The target is a ChrR-like cupin domain-containing protein from Gammaproteobacteria, possibly just one domain of it, and the binder is a 64-residue minibinder.

Target sequence: MRFVDPLSMEWDAGLVDPQLAPGVAIKPLREDPETGEVSFLYCSPPHRVPPGMAKPQWTHPMVEELYCLEGEYVWGDCGRMGPGGYAWWREDVYHGPAGTDTGYHLFVRTIGGPLVNHFDDEKKPFTWEPEYRPQLPADLMQYAAAYDRPPNY

Starting design: DRERVLKLAEKALEKFKDNDKVSSALSVLLTSIEKQGYSPSYYEKAIKYIEKNPDKRHSVFFII

The two are predicted to dock like this:
């Protein structure tokens, strides 16, 4: 058993592909050494879903659960969630691409093993250019914090 | 134990050196073993999964 204080941790971008997920970083919270299951915080700056890219792009051999702490997570035309939102999918279910107008901060865990992703068609399922920066509605300005300053969760 | 997992990754990389889909993922995984320090069980399971699916393109980066 371990207590973890994310406020005392540094964000780590080295665990994230800078081509597929530029600006994303994580805070590892838990690893189960018997199963390879992991729990982590995951934050992203604002970025667009690539034009014409509505299809699910990747899968993995374990169940994934996500809980949205801040911002908005959008996965193509499949769905979106804001703070307090919850998503999960079974082994080998295709999902993505990921996008957000606000940035996001998620809690994520895997069930059944380590995080290994599969892509059907490309080395990089999408390239994103975070040049789109929408002006956030006033009631959504609280979500900009995940992008405008270092996360310190 | 980390040395054991490093040897497993190196053996797998040699076995699949002509398969770009498998070898690229194993190369990144080997770097992760040296730097990030997840348990041997994590890496061993990841290696086995990659080896069992040689026709798929893998990534061990955290992509959700």
């Amino acid at each position: 058993m371990r207590f973890v204080d994310p406020l005392s941790m540094e964000w780590d971008a080295g665990l994230v592909d800078p081509q597929l997920a530029p600006g994303v970083a994580i805070k590892p919270l838990r690893e189960d050494p018997e199963t390879g299951e992991v729990s982590f915080l995951y934050c992203s700056p604002p970025h667009r879903v690539p034009p014409g890219m509505a299809k699910p792009q990747w899968t993995h051999p374990m169940v994934e659960e996500l809980y949205c702490l801040e911002g908005e997570y959008v996965w193509g035309d499949c769905g979106r969630m804001g703070p307090g939102g919850y998503a999960w999918w079974r082994e080998d279910v295709y999902h993505g691409p990921a996008g957000t107008d606000t940035g996001y901060h998620l809690f994520v865990r895997t069930i059944g093993g380590p995080l290994v992703n599969h892509f059907d068609d490309e080395k990089k399922p999408f390239t994103w250019e975070p040049e789109y920066r929408p002006q956030l509605p006033a009631d959504l300005m609280q979500y900009a914090a995940a992008y405008d300053r270092p996360p310190n969760y | 134990d980390r040395e054991r997992v490093l040897k497993l990754a190196e053996k797998a990389l040699e076995k699949f050196k002509d398969n770009d889909k498998v070898s690229s993922a194993l190369s990144v995984l080997l770097t992760s073993i040296e730097k990030q320090g997840y348990s041997p069980s994590y890496y061993e399971k990841a290696i086995k999964y990659i080896e069992k699916n040689p026709d798929k393109r893998h990534s061990v980066f955290f992509i959700i």

The starting design has no reliably modelled position on the target, so its contacts cannot be described. All structures and binding effects here come from computational prediction, and none from laboratory measurement. Each trial makes substitutions in the parent, the best design so far.

Trial 1. How does binding shift, if at all, with F61Q?

Prediction: It shifts downward, and the parent stays. Binder loop residue Phe61 trades an aromatic ring for a polar amide. Neither version docks convincingly, so a lost hydrophobic contact is only a guess.

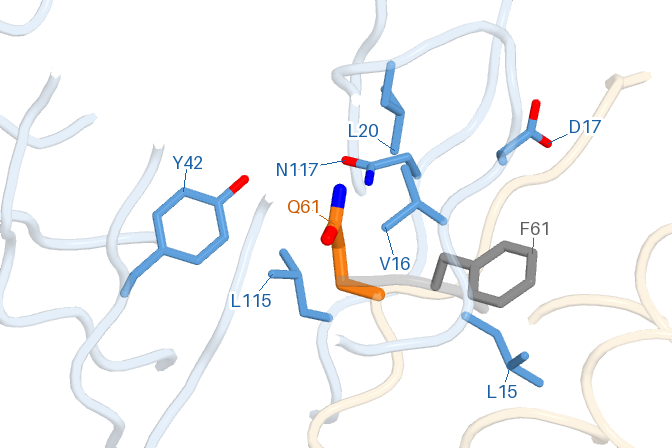
F61Q near target Leu15, Val16 and Asn117, with the old side chain gray, the new one orange and target residues blue. Only one of the repeated predictions is pictured each time, with dashes for its possible hydrogen bonds; the text counts only contacts that most of the models share.

Trial 2. Does Y38W+K56I improve, impair or maintain binding?

Prediction: It likely maintains binding, and the parent stays. One binder loop position gains a larger ring, while another exchanges a positive charge for a branched hydrocarbon. The pose remains uncertain, and the separate effects are unknown.

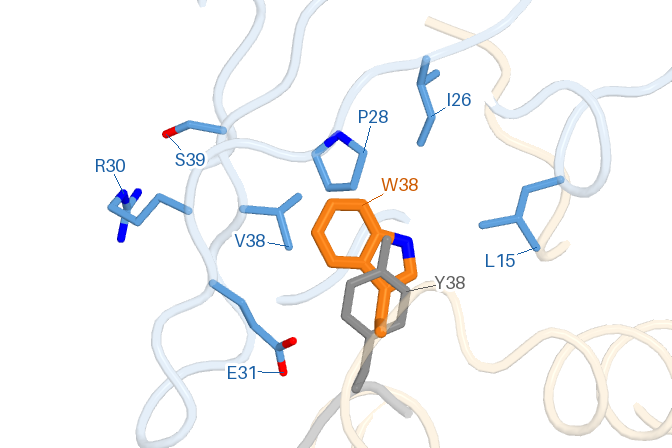
Y38W near target Leu15, Ile26, Pro28 and Glu31.

Trial 3. Is the I50Y+I64W version a better binder than the parent?

Prediction: No, it is poorer, and both substitutions are dropped. Bulky aromatics replace isoleucines in the binder's third helix and at its C-terminus. Without a dependable pose, neither can be singled out.

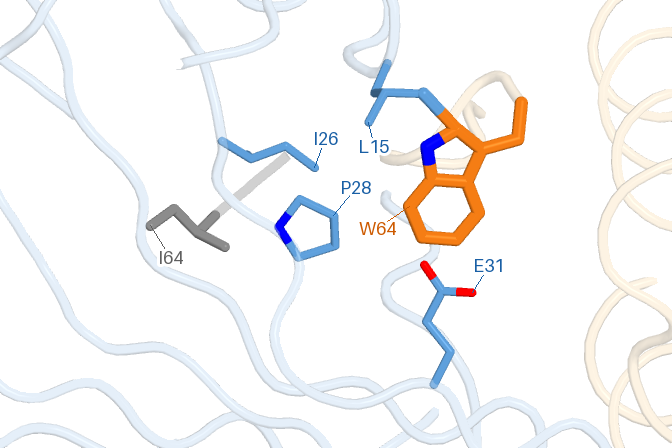
I64W near target Leu15, Ile26, Pro28 and Glu31, with the old binder overlaid on the new pose.

Trial 4. If we swap in F61V, does the binder hold the target any differently?

Prediction: Yes, it loses hold, so the parent stays. No reliable contacts are available. Still, hydrophobic valine fares poorly just as polar glutamine does, suggesting that the size or shape of binder Phe61 matters.

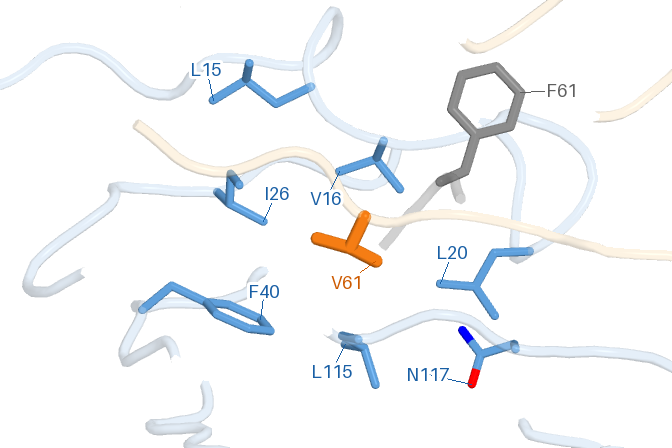
F61V near target Leu15, Val16, Leu20 and Phe40.

Trial 5. Y42I: keep or toss?

Prediction: Toss; binding worsens. Binder Tyr42, in the third helix, loses both its ring and its hydroxyl. Either could matter, but the unsettled pose cannot show which.

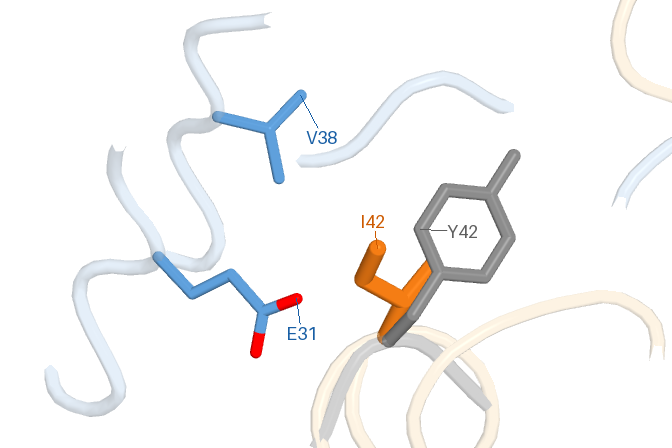
Y42I near target Glu31 and Val38, with the old binder overlaid on the new pose.

Trial 6. Which way, if any, does I50Y alone move binding?

Prediction: Downward, and it is discarded. The binder's third helix may accommodate isoleucine better than a large ring here, though no trustworthy pose supports this. The substitution could account for the decline in trial 3, leaving the effect of I64W unknown.

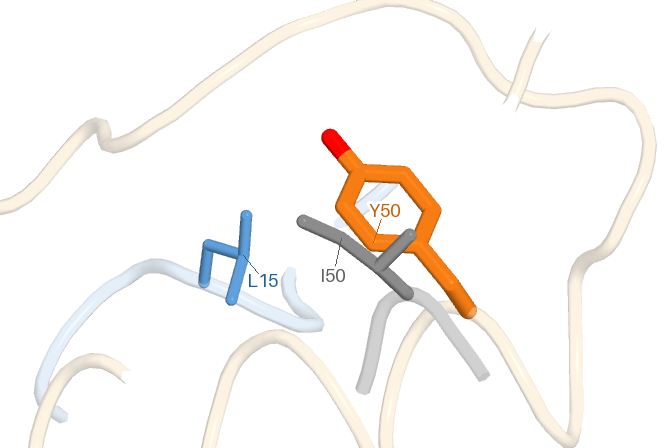
I50Y near target Leu15, with the old binder overlaid on the new pose.

Trial 7. Would you expect S39N to improve, impair or maintain binding?

Prediction: It likely impairs binding, so serine stays. This binder loop residue remains polar, but a longer amide replaces its small hydroxyl. The placement is too uncertain to reveal a cause.

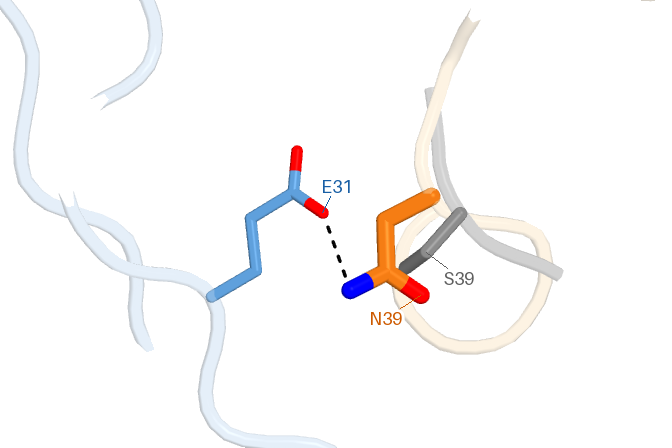
S39N near target Glu31, with the old binder overlaid on the new pose.

Trial 8. Does Y42F+I64T make a better binder than the parent?

Prediction: No, a poorer one, and the parent stays. The binder loses a hydroxyl in its third helix, and its last residue becomes smaller and more polar. With docking unresolved, either substitution or both could be responsible.

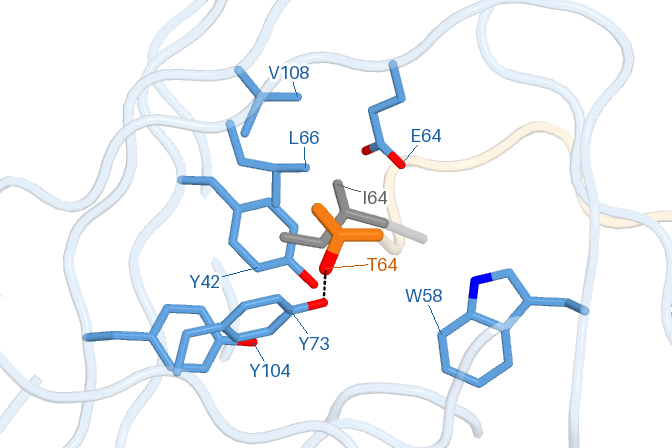
I64T near target Tyr42, Glu64, Leu66, Tyr73 and Val108.

Trial 9. With R57N swapped in, does the binder's hold change?

Prediction: Not really, and arginine is retained. A long, positive side chain in the binder's C-terminal loop becomes short and neutral. The charge shows no evident benefit in this still poorly placed design.

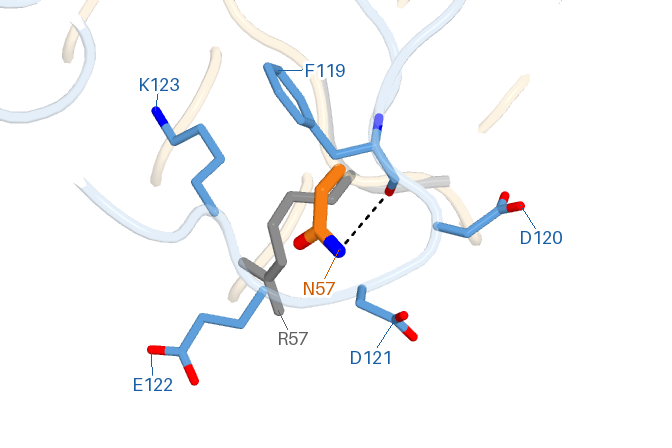
R57N near target Phe119, Asp120 and Asp121.

Trial 10. S39A: keep or toss?

Prediction: Either; binding is essentially unaffected, so the parent stays. The pose is still indefinite. Since alanine is tolerated and asparagine is not, small size may matter more than the hydroxyl at binder position 39 in this parent.

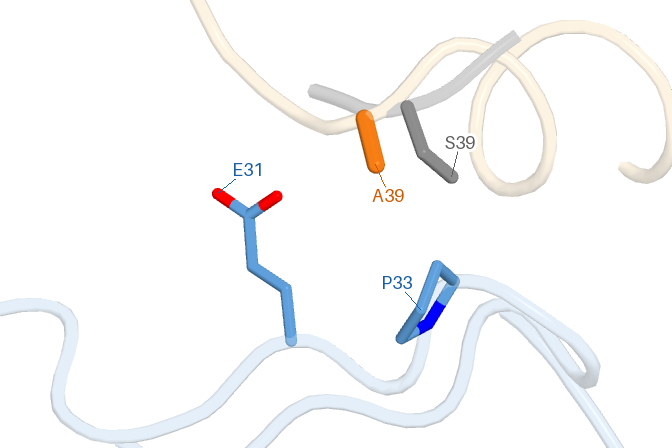
S39A near target Glu31 and Pro33.

Trial 11. How does binding shift, if at all, with G37V+I63L?

Prediction: It shifts upward, and this becomes the parent. The binder now has a credible pose, with its loop residue Val37 against target Leu15 and its Leu63 against target Trp58. Valine adds a hydrophobic side chain and restricts a flexible backbone, while leucine moves the branch point outward. Either could help seat the binder, so the credit belongs to the pair.

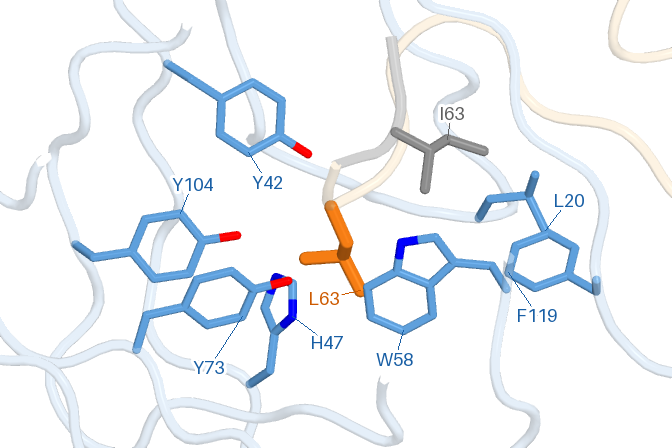
I63L near target Tyr42, Trp58, Tyr73 and Phe119.

Trial 12. Is Y38F likely to improve, impair or maintain binding?

Prediction: It likely improves binding and is carried forward. Binder loop residue Tyr38 rests against target Glu31. Phenylalanine keeps that contact and also reaches target Ile26, Pro28 and Val38. Removing the hydroxyl plausibly lets the ring settle into this largely nonpolar strand surface. The gain comes despite binder Phe61 losing contact with target Leu15.

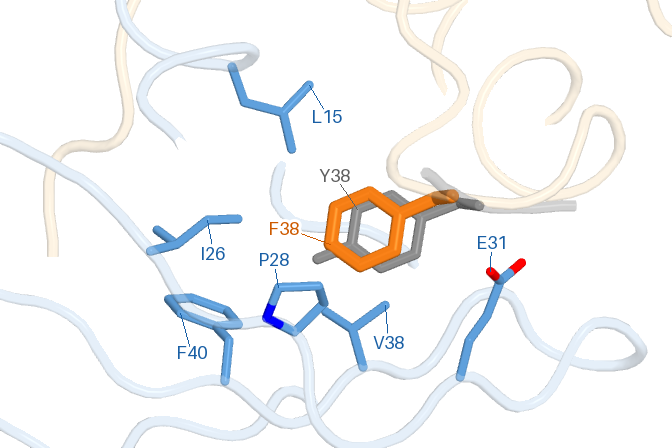
Y38F near target Ile26, Pro28, Glu31 and Val38.

Trial 13. Is the V60A version a better binder than the parent?

Prediction: No, they are on par, and valine stays. Neither side chain at this binder loop position touches the target consistently, which probably explains why trimming it matters so little.

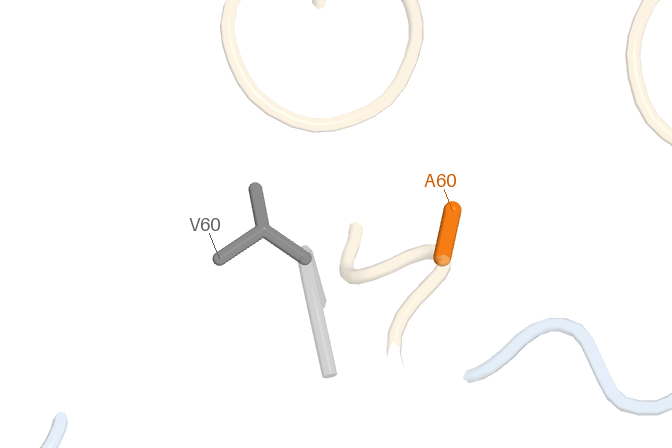
V60A with the old binder overlaid on the new pose and no target residue close enough to draw.

Trial 14. If we swap in F61L, does the binder hold on any differently?

Prediction: Yes, it loses much of its hold, and the parent stays. Binder Phe61 lies against target Val16 and Leu20, whereas leucine only grazes target Leu15, Val16, Asp17 and Asn117. Together with the glutamine and valine results, this suggests that the target's loop needs a broad, flat ring and that hydrophobicity alone is insufficient.

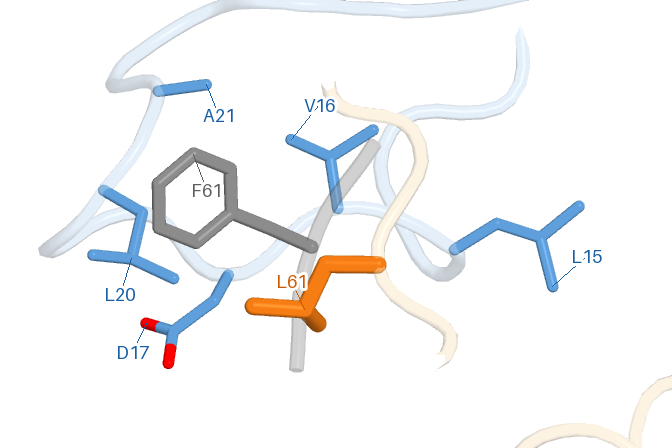
F61L near target Leu15, Val16, Asp17 and Leu20.

Trial 15. K35E: keep or toss?

Prediction: Either; binding is about the same, so lysine remains. Binder Lys35, in the second helix, touches target Gly14, while glutamate finds no lasting partner. That contact seems peripheral, since even reversing the charge is tolerated.

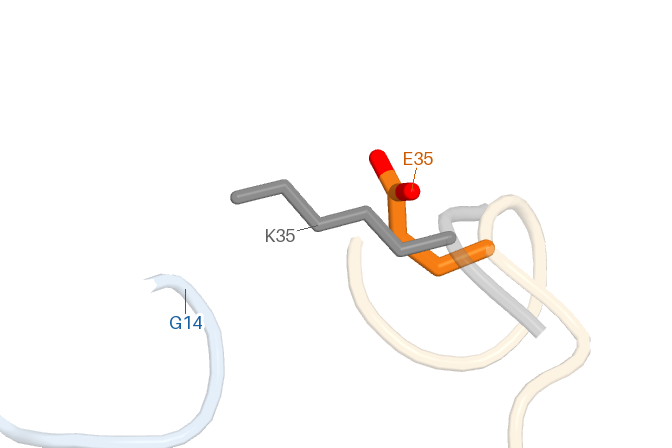
K35E near target Gly14.

Trial 16. Which way, if any, does H58T move binding?

Prediction: Upward, giving a new parent. Binder loop residue His58 hydrogen-bonds to the backbone of target Asn117 and leans on target His118. Threonine keeps only the His118 contact. Elsewhere, binder Arg57 gains a salt bridge to target Asp121, and binder Ile50 leaves target Val116. The smaller, branched side chain may let the loop sit more favorably, outweighing the lost hydrogen bond.

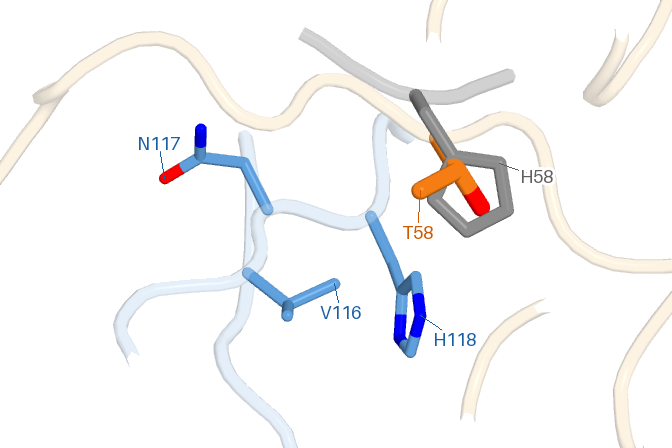
H58T near target Val116, Asn117 and His118.

Trial 17. Does A46D improve, impair or maintain binding?

Prediction: It likely maintains binding, and alanine stays. Both side chains, in the binder's third helix, meet target Pro114. Binder Lys21 gains a salt bridge to target Asp121, binder Tyr42 reaches target Glu31, and binder Lys45 moves its hydrogen bond from the backbone of target Glu34 to that of Pro33. Meanwhile, binder Ser41 leaves target Pro33, and the backbone of binder Phe62 loses its hydrogen bond to target Tyr42. These gains and losses may roughly cancel.

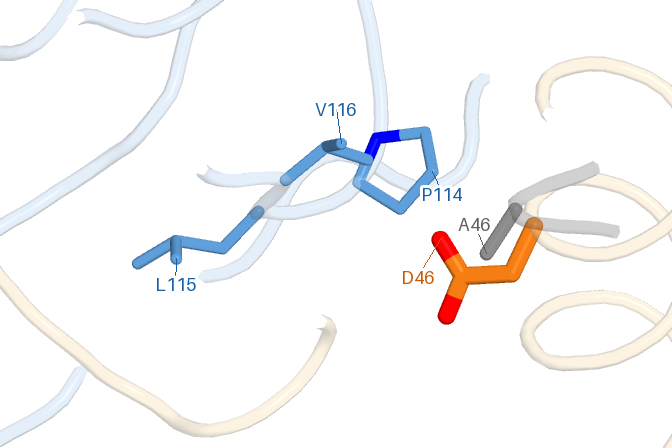
A46D near target Pro114, Leu115 and Val116.

Trial 18. Is the F61L+F62I version a better binder than the parent?

Prediction: No, it is far poorer, and both substitutions are dropped. In the parent's C-terminal loop, Phe61 covers target Leu15, Val16 and Asp17, and its backbone hydrogen-bonds to target Asn117. Leucine keeps Leu15 and reaches target Leu115 but loses the rest. Binder Phe62 nestles among target Leu15, Ile26, Val38, Phe40 and Leu115, with its backbone bonded to target Leu15 and Tyr42. Isoleucine merely brushes target Leu15 and Val16.

Binder residues 57 to 59 also lose their links to target Asp121, His118 and Asn117. New contacts from binder Val28 to target Leu15 and from binder Lys35 to target Asp12 do not compensate. Removing both rings appears to unseat the loop, but F61L alone is already very damaging in trial 14, so the share due to F62I is unknown.

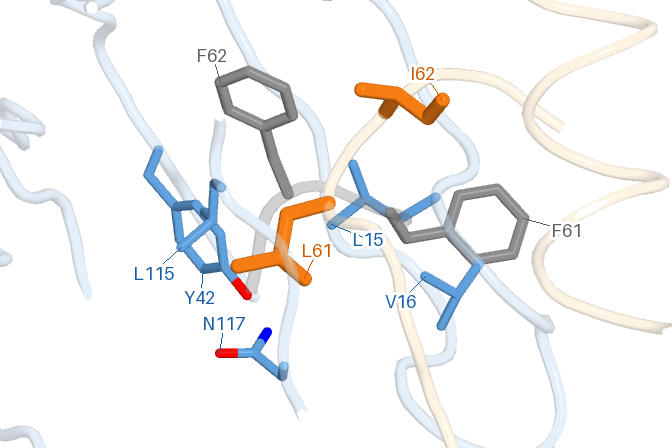
F61L+F62I near target Leu15, Val16, Tyr42, Leu115 and Asn117, with the old binder overlaid on the new pose.

The best design overall comes from trial 16 and carries G37V+Y38F+H58T+I63L. It has a confidently modelled interface and is predicted to bind far better than the starting design.

Final design: DRERVLKLAEKALEKFKDNDKVSSALSVLLTSIEKQVFSPSYYEKAIKYIEKNPDKRTSVFFLI

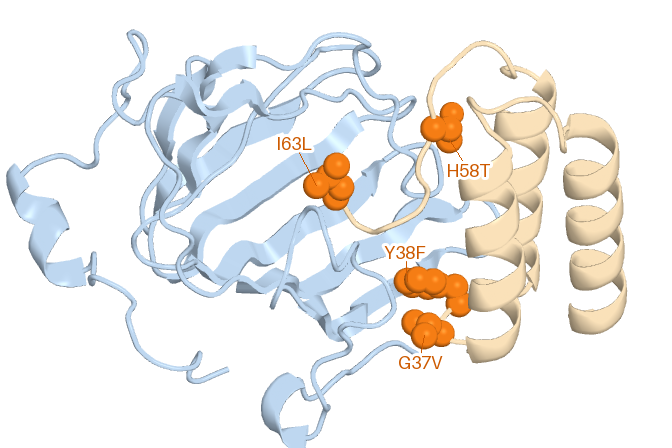
The final complex, with the target pale blue, the binder pale orange and side chains that differ from the start as orange spheres.

For this target, the predictions favor a hydrophobic C-terminal loop on the binder. Position 61 prefers phenylalanine against target Leu15, Val16 and Asp17. Binder Phe62 fills the neighboring nonpolar patch, Leu63 lies on target Trp58 and Phe119, and Ile64 reaches among target Phe40, Tyr42, Leu66, Tyr73 and Val108, although none of these three is tested alone. Just before them, the backbones of binder Arg57 and Ser59 pair with target Phe119 and Asn117, and position 58 does better with threonine than histidine.

A second patch favors nonpolar side chains: binder Val37, now on target Pro28, and Phe38, on target Leu15, Pro28, Glu31 and Val38. Beside it, a small residue suits binder position 39, where serine hydrogen-bonds to target Glu31. Binder Tyr42 offers its ring to target Val38 and Pro114 and a hydrogen bond to the backbone of target Leu115.

The predictions argue most strongly against replacing binder Phe61 with a smaller, nonaromatic residue. On the weaker evidence of uncertain poses, they also disfavor asparagine at binder position 39, isoleucine at 42 and tyrosine at 50. Binder positions 35, 46 and 60 tolerate the substitutions tried, with no predicted gain.